Redesigning a helical minibinder against Spc24

A tryptophan, with its broad, flat indole ring, marks one end of a largely helical site near the amino terminus of the kinetochore protein Spc24, here from an alga of the Closterium peracerosum-strigosum-littorale complex. This protein was the target for a 74-residue minibinder built from two helices. Every structure and effect reported below came from a computational model, and should be read as a plausible prediction that no experiment has checked.

Target sequence: MSTSTSAVIAATSDAYEQSVAILTRLTGKWGRMEEEEANVRRAAEASKRLVDILAEREQAMASLIDRSQQVVSDMRERVGELQRDLQEDAERLEEVNEQKREEQVEIDALLEKVKAYQARIDHLVRKQGELQVKRGKLEADADFRTTKIRKELILFSGFTSIRLDLDVQDRFVGTMAHPSGSPELARPLDFDVADASTTTATAYQLWDML

Starting binder sequence: DDDEEKEELKEKLKNYLKIYRREADKIVDQMEEVEESDDDDEEDKEKKLEHLAELNIVLVLRFLNNLKQIEEAA

Computed backbone of the complex, before any changes:
Amino acid sequence: MSTSTSAVIAATSDAYEQSVAILTRLTGKWGRMEEEEANVRRAAEASKRLVDILAEREQAMASLIDRSQQVVSDMRERVGELQRDLQEDAERLEEVNEQKREEQVEIDALLEKVKAYQARIDHLVRKQGELQVKRGKLEADADFRTTKIRKELILFSGFTSIRLDLDVQDRFVGTMAHPSGSPELARPLDFDVADASTTTATAYQLWDML
Amino acid sequence: DDDEEKEELKEKLKNYLKIYRREADKIVDQMEEVEESDDDDEEDKEKKLEHLAELNIVLVLRFLNNLKQIEEAA
């Protein structure tokens, strides 16, 4: 399009130069033709204005194209910058998401440990309760047997006049009161009861003293 | 005679010049109307001005051919 315009401008200029040359030759042959010369000058001026306007518009269009090309180049550069920024942000976001995933795995592991500890605590509390019941039963059984034994010893002491030293372990130690009630006539008792093979003999021995 | 033929050629030249001037003025007027138009975008203006340039070169070439014929006859 602009190449065609340049060719039209050149051809127009060439045609004017030829026309002027012919008129100059004719004016020389026929003498001065003042009105005709003025008409040619005015027409030449009009055609020159058209050529000048086309040249000015061609130059303005070329300048606009250059500015437009610069704007497009600047916009492409800006788009490239924004694309790089978006890529960097996407990479940062992926890094944050990976860190969140790792932290969630750790949190889930800790929650499983808490659940396991809670289950273990519940088991131990239940076991403690079971042992407390067993201990209470054993203590009650021991108290009952101790009380029963004490009552039997009281009756035995009252019936047999035997007073035992209960602080001595593995030995049957005490005194047998004399029927007269005299403390000086009380007979000592000291038997070894740790050996079960002598129990029967010990029992007969005690019975004979009564 | 030579004088009569010469005057006929001069009158013919005068007529060609009147026609050429009139048509050139029309092209300039149209060009100015295109440039001052608010209704057209710049692409449409360029196409119209290119058409006017094509009309102008046709006009100039016709005028040149007429001048050549007059010069040969002279």

Each variant carried one substitution in the binder and was compared with the baseline, meaning the best design found up to that point. The starting sequence was the first baseline.

Variant 1. L49K replaced a leucine in the binder's second helix with lysine. The starting design could not be placed reliably on the target, so the leucine had no assignable partners. The substitution was a predicted loss for binding and was discarded. The variant's placement was also uncertain. Lysine ends in a charge that is costly to bury, so one possible reading is that this position needed a nonpolar side chain.

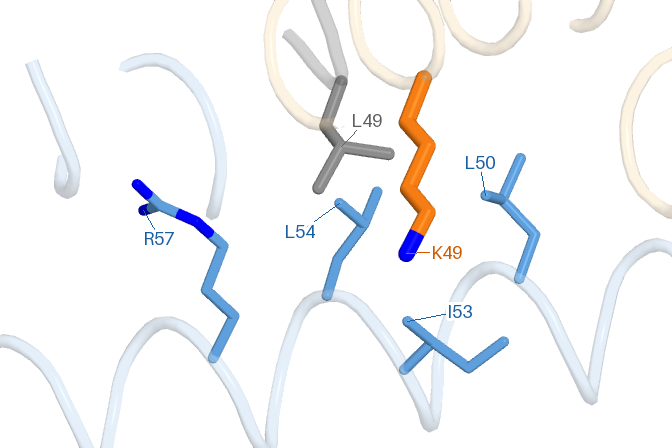
Binder substitution L49K, with the old side chain in gray, the new one in orange, and target residues L50, I53, L54 and R57 in blue. Throughout, dashed lines are the polar contacts of just the one model drawn; the text goes by what most predictions agree on, which may be fewer bonds.

Variant 2. I57V shortened a second-helix isoleucine, whose contacts were likewise unknown, by one carbon. Applied to this binder, it was predicted to be neutral for binding the target, and the baseline stood. No dependable binding mode emerged. Both residues are hydrophobic and branched at the beta carbon, so the exchange probably altered too little to matter.

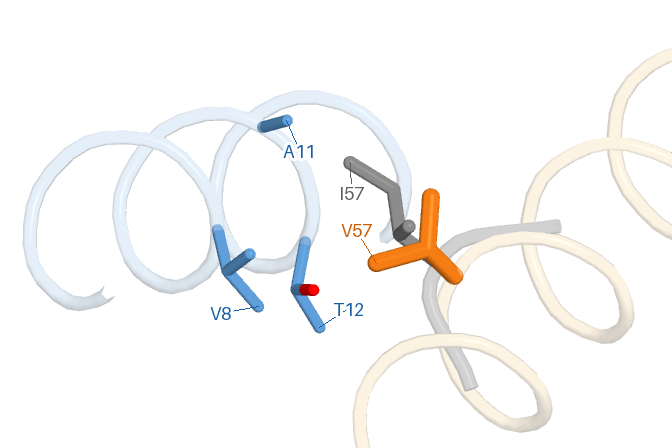
I57V shown with target residues V8, A11 and T12.

Variant 3. I70F put an aromatic ring near the end of the second helix, in place of an isoleucine with no established partners. In this model, it appeared to leave the binder worse at binding the target, and it was dropped. The complex remained poorly defined. The larger, rigid ring may have been harder to accommodate, although no particular clash could be identified.

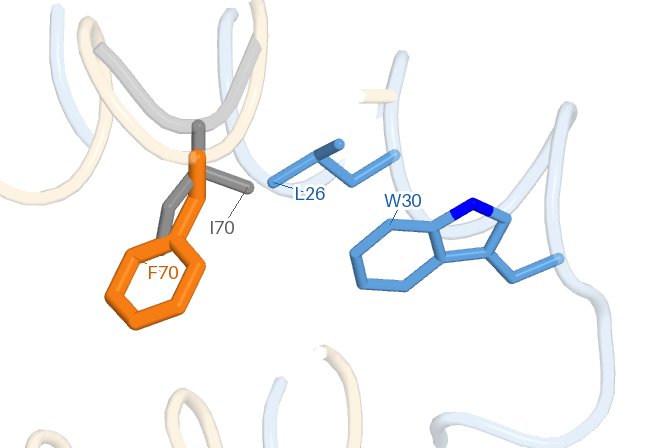
I70F shown with target residues L26 and W30.

Variant 4. L9E exchanged a leucine early in the first helix, its contacts undetermined, for glutamate. The computed result was a loss for binding, so leucine stayed. There was no trustworthy interface to inspect. The substitution removed hydrophobic surface and added negative charge to an already acidic stretch of the binder, and either change could have been responsible.

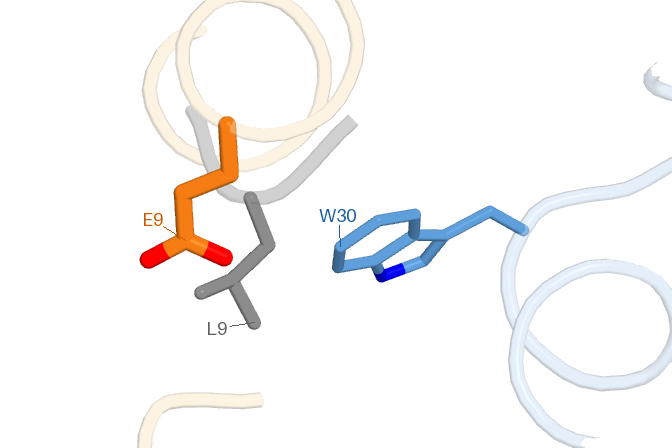
L9E shown with target residue W30.

Variant 5. E71Q converted a glutamate near the binder's carboxyl terminus, again without assignable partners, to the corresponding amide. It was predicted to be detrimental to binding the target and was not kept. The variant's position on the target was too uncertain to interpret. Because glutamine preserves the size of glutamate while removing its charge, the result suggested that the charge was useful.

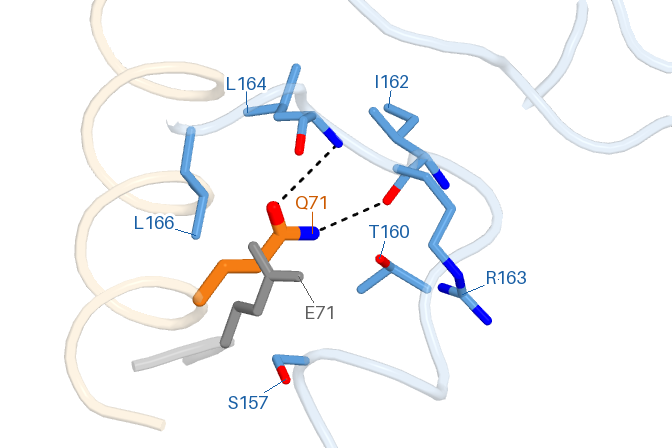
E71Q, with the old binder laid onto the new pose, shown with target residues S157, T160, I162, R163, L164 and L166.

Variant 6. L49V placed a smaller hydrophobic residue at binder position 49, where the leucine's neighbors on the target were still undefined. In the model, the binder appeared no better or worse at binding, and the baseline was unchanged. The valine could not be located with confidence either. Taken with L49K, this suggested that the position tolerated a reduction in size more readily than a positive charge.

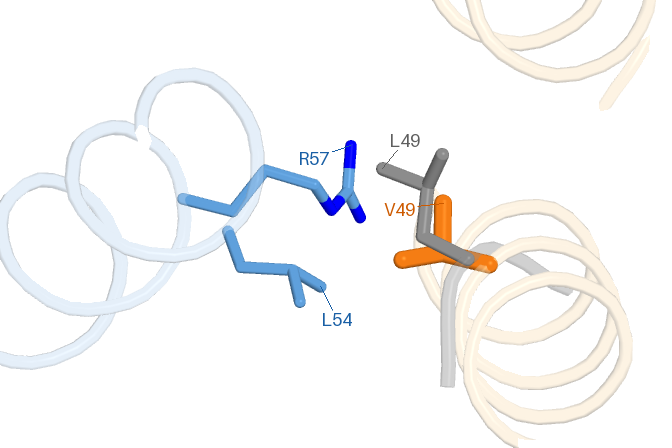
L49V shown with target residues L54 and R57.

Variant 7. K6M replaced a lysine near the start of the first helix, with no known target partner, by the similarly flexible but uncharged methionine. The substitution was computed to be binding-neutral and was not carried forward. The docking stayed ambiguous, and the simplest inference was that the charge at this position contributed little in the starting design.

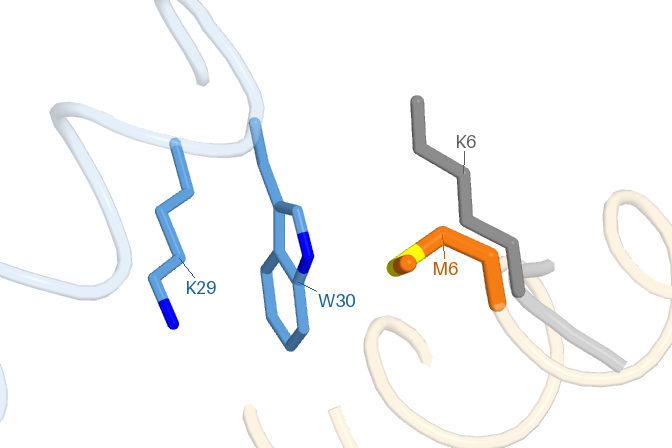
K6M shown with target residues K29 and W30.

Variant 8. E71L made binder position 71 hydrophobic, removing the same unplaced glutamate as in variant 5. Applied to this binder, it was predicted to be detrimental to binding, and glutamate was retained. No reliable contacts could be read for the leucine. A polar and a nonpolar replacement had now fared alike, which pointed to the feature they shared, the loss of the carboxylate.

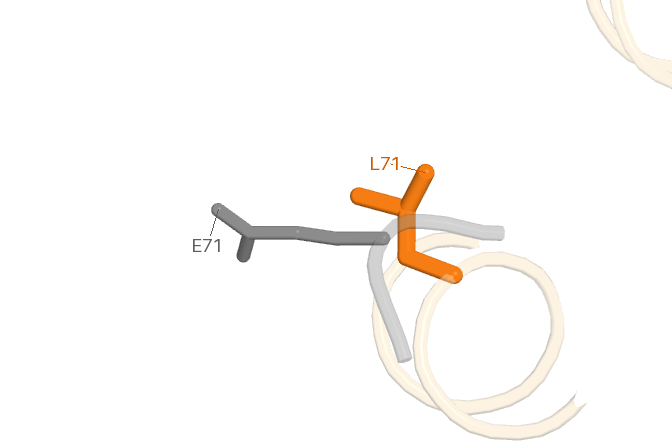
E71L, with the old binder laid onto the new pose and no target residue close enough to be drawn.

Variant 9. K45Y introduced tyrosine early in the second helix, in place of a lysine whose contacts were unresolved. In this model, it appeared to leave binding about where it had been, and it was not adopted. This variant could nevertheless be placed on the target, with the tyrosine lying against target R57 and forming a hydrogen bond to it. Tyrosine suits an arginine neighbor because it offers both a flat ring and a hydroxyl group, but an attractive local contact need not improve the design as a whole.

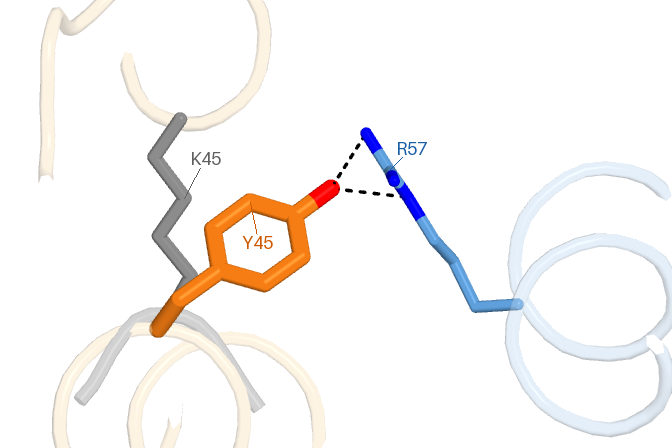
K45Y shown with target residue R57.

Variant 10. L17R exchanged a leucine in the middle of the first helix, with no defined partners in the baseline, for arginine. This was a predicted loss for binding and was set aside. The model found no convincing arrangement of the two chains, so contacts could not explain the result. The length of arginine, its charge, or both may have been unsuitable here.

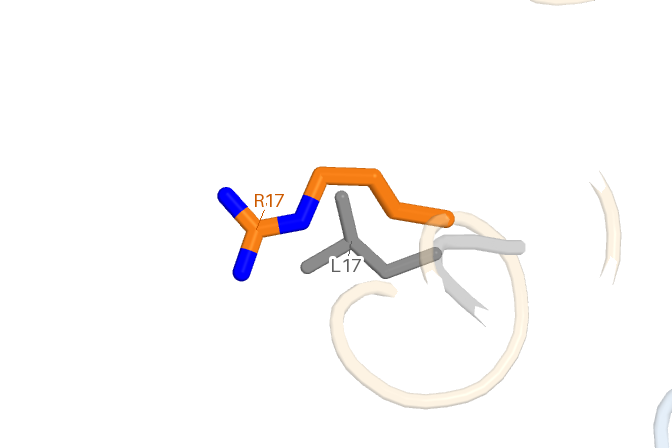
L17R, with the old binder laid onto the new pose and no target residue near enough to appear.

Variant 11. E50G removed the side chain of a second-helix glutamate whose partners could not be assigned. It was predicted to be neutral for binding the target, and the starting design remained the baseline. The interface was still indistinct. Glycine usually destabilizes a helix, so any such cost was presumably small or offset by removal of the charge.

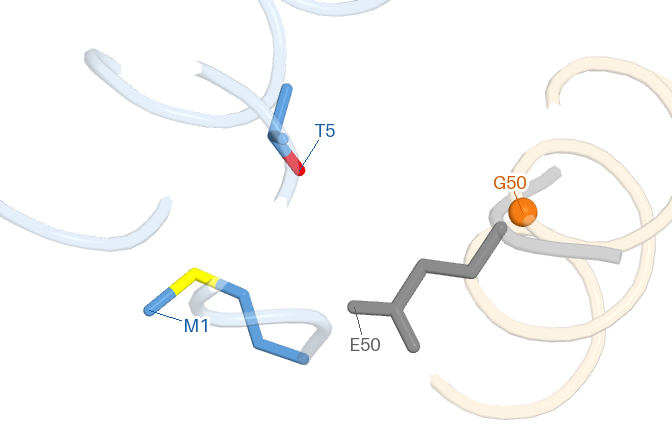
E50G shown with target residues M1 and T5.

Variant 12. I57K put lysine at binder position 57, where the isoleucine had no settled contacts. In this model, it appeared to leave the binder better at binding the target, and the variant became the baseline. The complex was now well defined, with the lysine resting against target V8 and A11. No salt bridge accompanied it, so the benefit may have come from its shape. A long, unbranched side chain can cover small nonpolar residues while holding its charge in water, and it favors a helix more than isoleucine or valine does. That reading also fitted the neutral prediction for I57V.

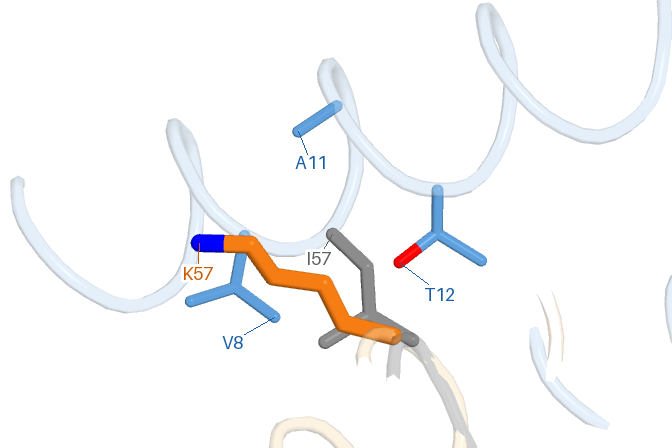
I57K shown with target residues V8, A11 and T12.

Variant 13. K14R, made on the baseline carrying I57K, replaced a first-helix lysine that lay against target E36. The substitution was modelled as binding-neutral, and lysine was kept. The arginine preserved the contact with E36 and added a salt bridge to it. Exposed ion pairs often yield little net benefit, because both partners give up interactions with water, and that may have been the case here.

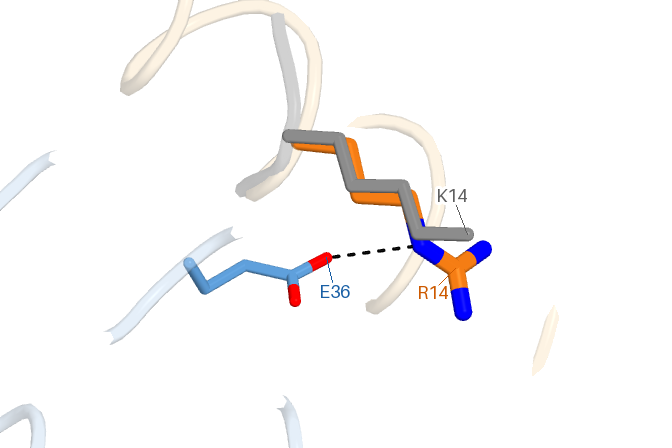
K14R shown with target residue E36.

Variant 14. L67S substituted serine for a second-helix leucine that nestled among target S19, I22 and L23. Applied to this binder, it was predicted to be strongly detrimental to binding and was rejected. The binder no longer had a dependable position on the target. Leucine probably served as a hydrophobic anchor on I22 and L23, a surface that the short, polar serine could not cover.

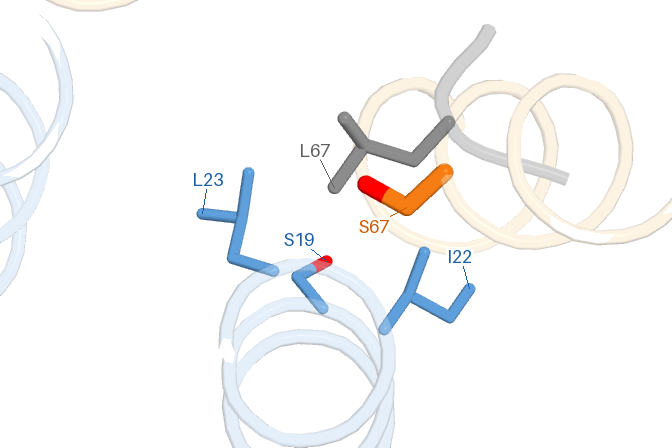
L67S, with the variant laid onto the earlier design's pose, shown with target residues S19, I22 and L23.

Variant 15. E46I placed isoleucine early in the second helix, where glutamate had formed a salt bridge with target R57. In the model, the binder appeared better at binding the target, and I57K+E46I became the baseline. The isoleucine fitted against target R57, E58 and M61. Elsewhere, binder L13 gained a contact with target W30, while two like-charge pairs drew close: binder K45 with target R57, and binder E50 with target E58. Nonpolar contact with the methionine and with the hydrocarbon stems of the charged residues seemed to outweigh both those repulsions and the lost salt bridge.

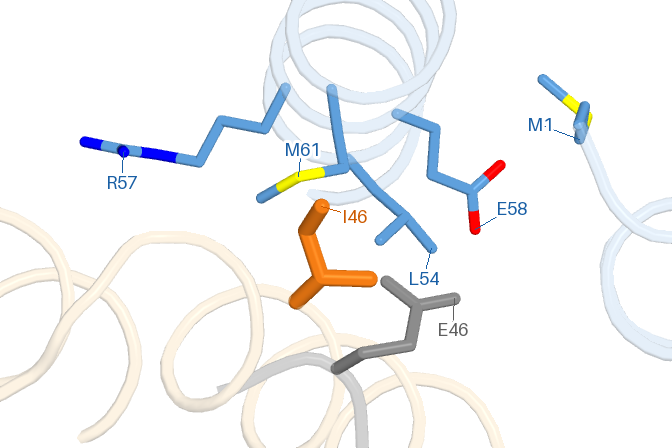
E46I shown with target residues M1, L54, R57, E58 and M61.

Variant 16. A53L enlarged an alanine in the middle of the second helix that only grazed target V8 and L50. The prediction was a large loss for binding, and alanine was retained. The variant could not be docked with any certainty. The alanine's light contact probably reflected a tight space between helices, where the bulk of leucine would have pushed the two proteins apart.

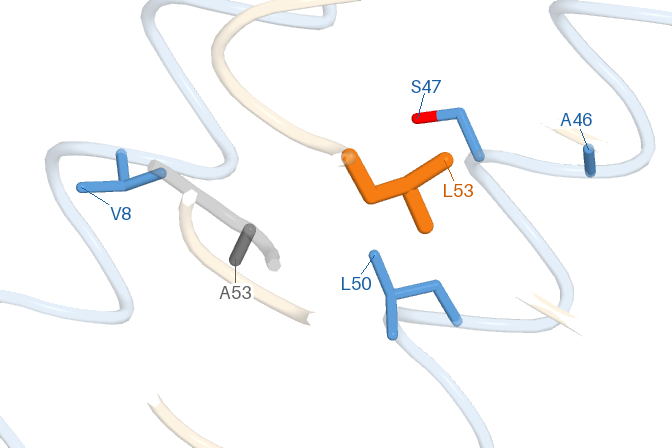
A53L, with the variant laid onto the earlier design's pose, shown with target residues V8, A46, S47 and L50.

Variant 17. L17S put serine in place of the first-helix leucine, which in the current baseline touched target E36 and V40. It was predicted to be highly beneficial for binding the target and was carried forward. The serine kept the contact with E36, gave up V40, and met target N39, forming a hydrogen bond with it. Nearby, binder K14 settled against target E35, and both K14 and binder K18 formed salt bridges with that glutamate, while binder L13 lost its contact with target W30. A small polar residue apparently suited this polar patch and let the first helix seat differently. The poorer prediction for the bulky L17R agreed with this, although it was made on the starting design.

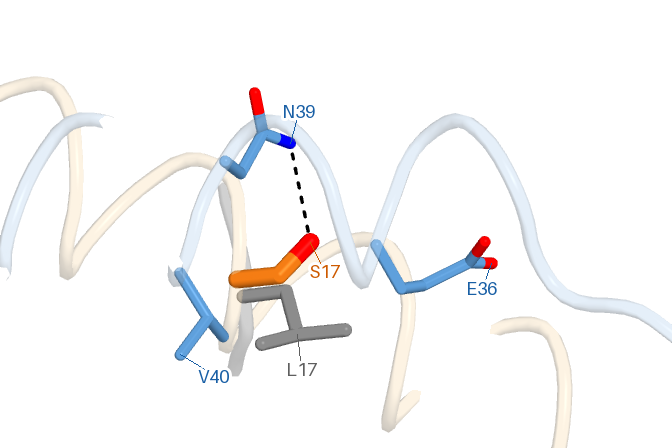
L17S shown with target residues E36, N39 and V40.

The best design overall was L17S+E46I+I57K. It was predicted to bind far better than the starting design, and its interface was modelled with confidence.

Final binder sequence: DDDEEKEELKEKLKNYSKIYRREADKIVDQMEEVEESDDDDEEDKIKKLEHLAELNKVLVLRFLNNLKQIEEAA

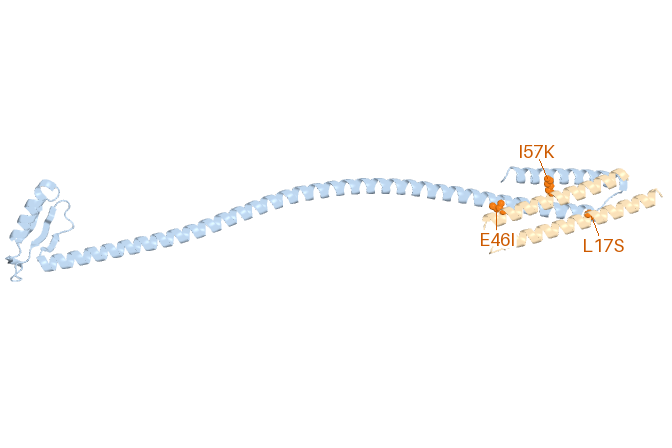
The whole final complex, with the target in pale blue, the binder in pale orange, and the side chains introduced by L17S+E46I+I57K as orange spheres.

Taken together, the predictions favored a binder whose second helix laid nonpolar surface along the target. Binder L67 on target I22 and L23 was the clearest anchor. Position 46 did better with isoleucine against target R57, E58 and M61, and position 57 with the long stem of lysine across target V8 and A11. Position 49, beside target L54 and R57 in the final complex, accepted leucine or valine. Binder V60, L61, F63 and L64 extended this surface, but were never varied. Target W30 was surrounded by binder K6, L9, K10, I70 and A74, which in hindsight suggested why L9 and I70 were best left aliphatic.

The polar part of the site called for different chemistry. The model favored a small hydrogen-bonding residue at binder position 17, facing target N39, with positive side chains at 14 and 18 reaching target E35. It also preferred glutamate at position 71, which in the final complex paired with target R25. Other target arginines met acidic partners whose individual value went untested: R42 with binder D25, R49 with binder E32, and R57 with binder E35 and E42.

The predictions argued most strongly against adding bulk at binder position 53 or making position 67 small and polar. They also disfavored glutamate at 9, arginine at 17, lysine at 49, phenylalanine at 70 and removal of the charge at 71. The same leucine-to-serine exchange gave a large predicted loss at 67 and a large predicted gain at 17, so the favored binder matched each patch separately, with hydrophobic bulk against target I22 and L23 and a small polar side chain against target E36 and N39.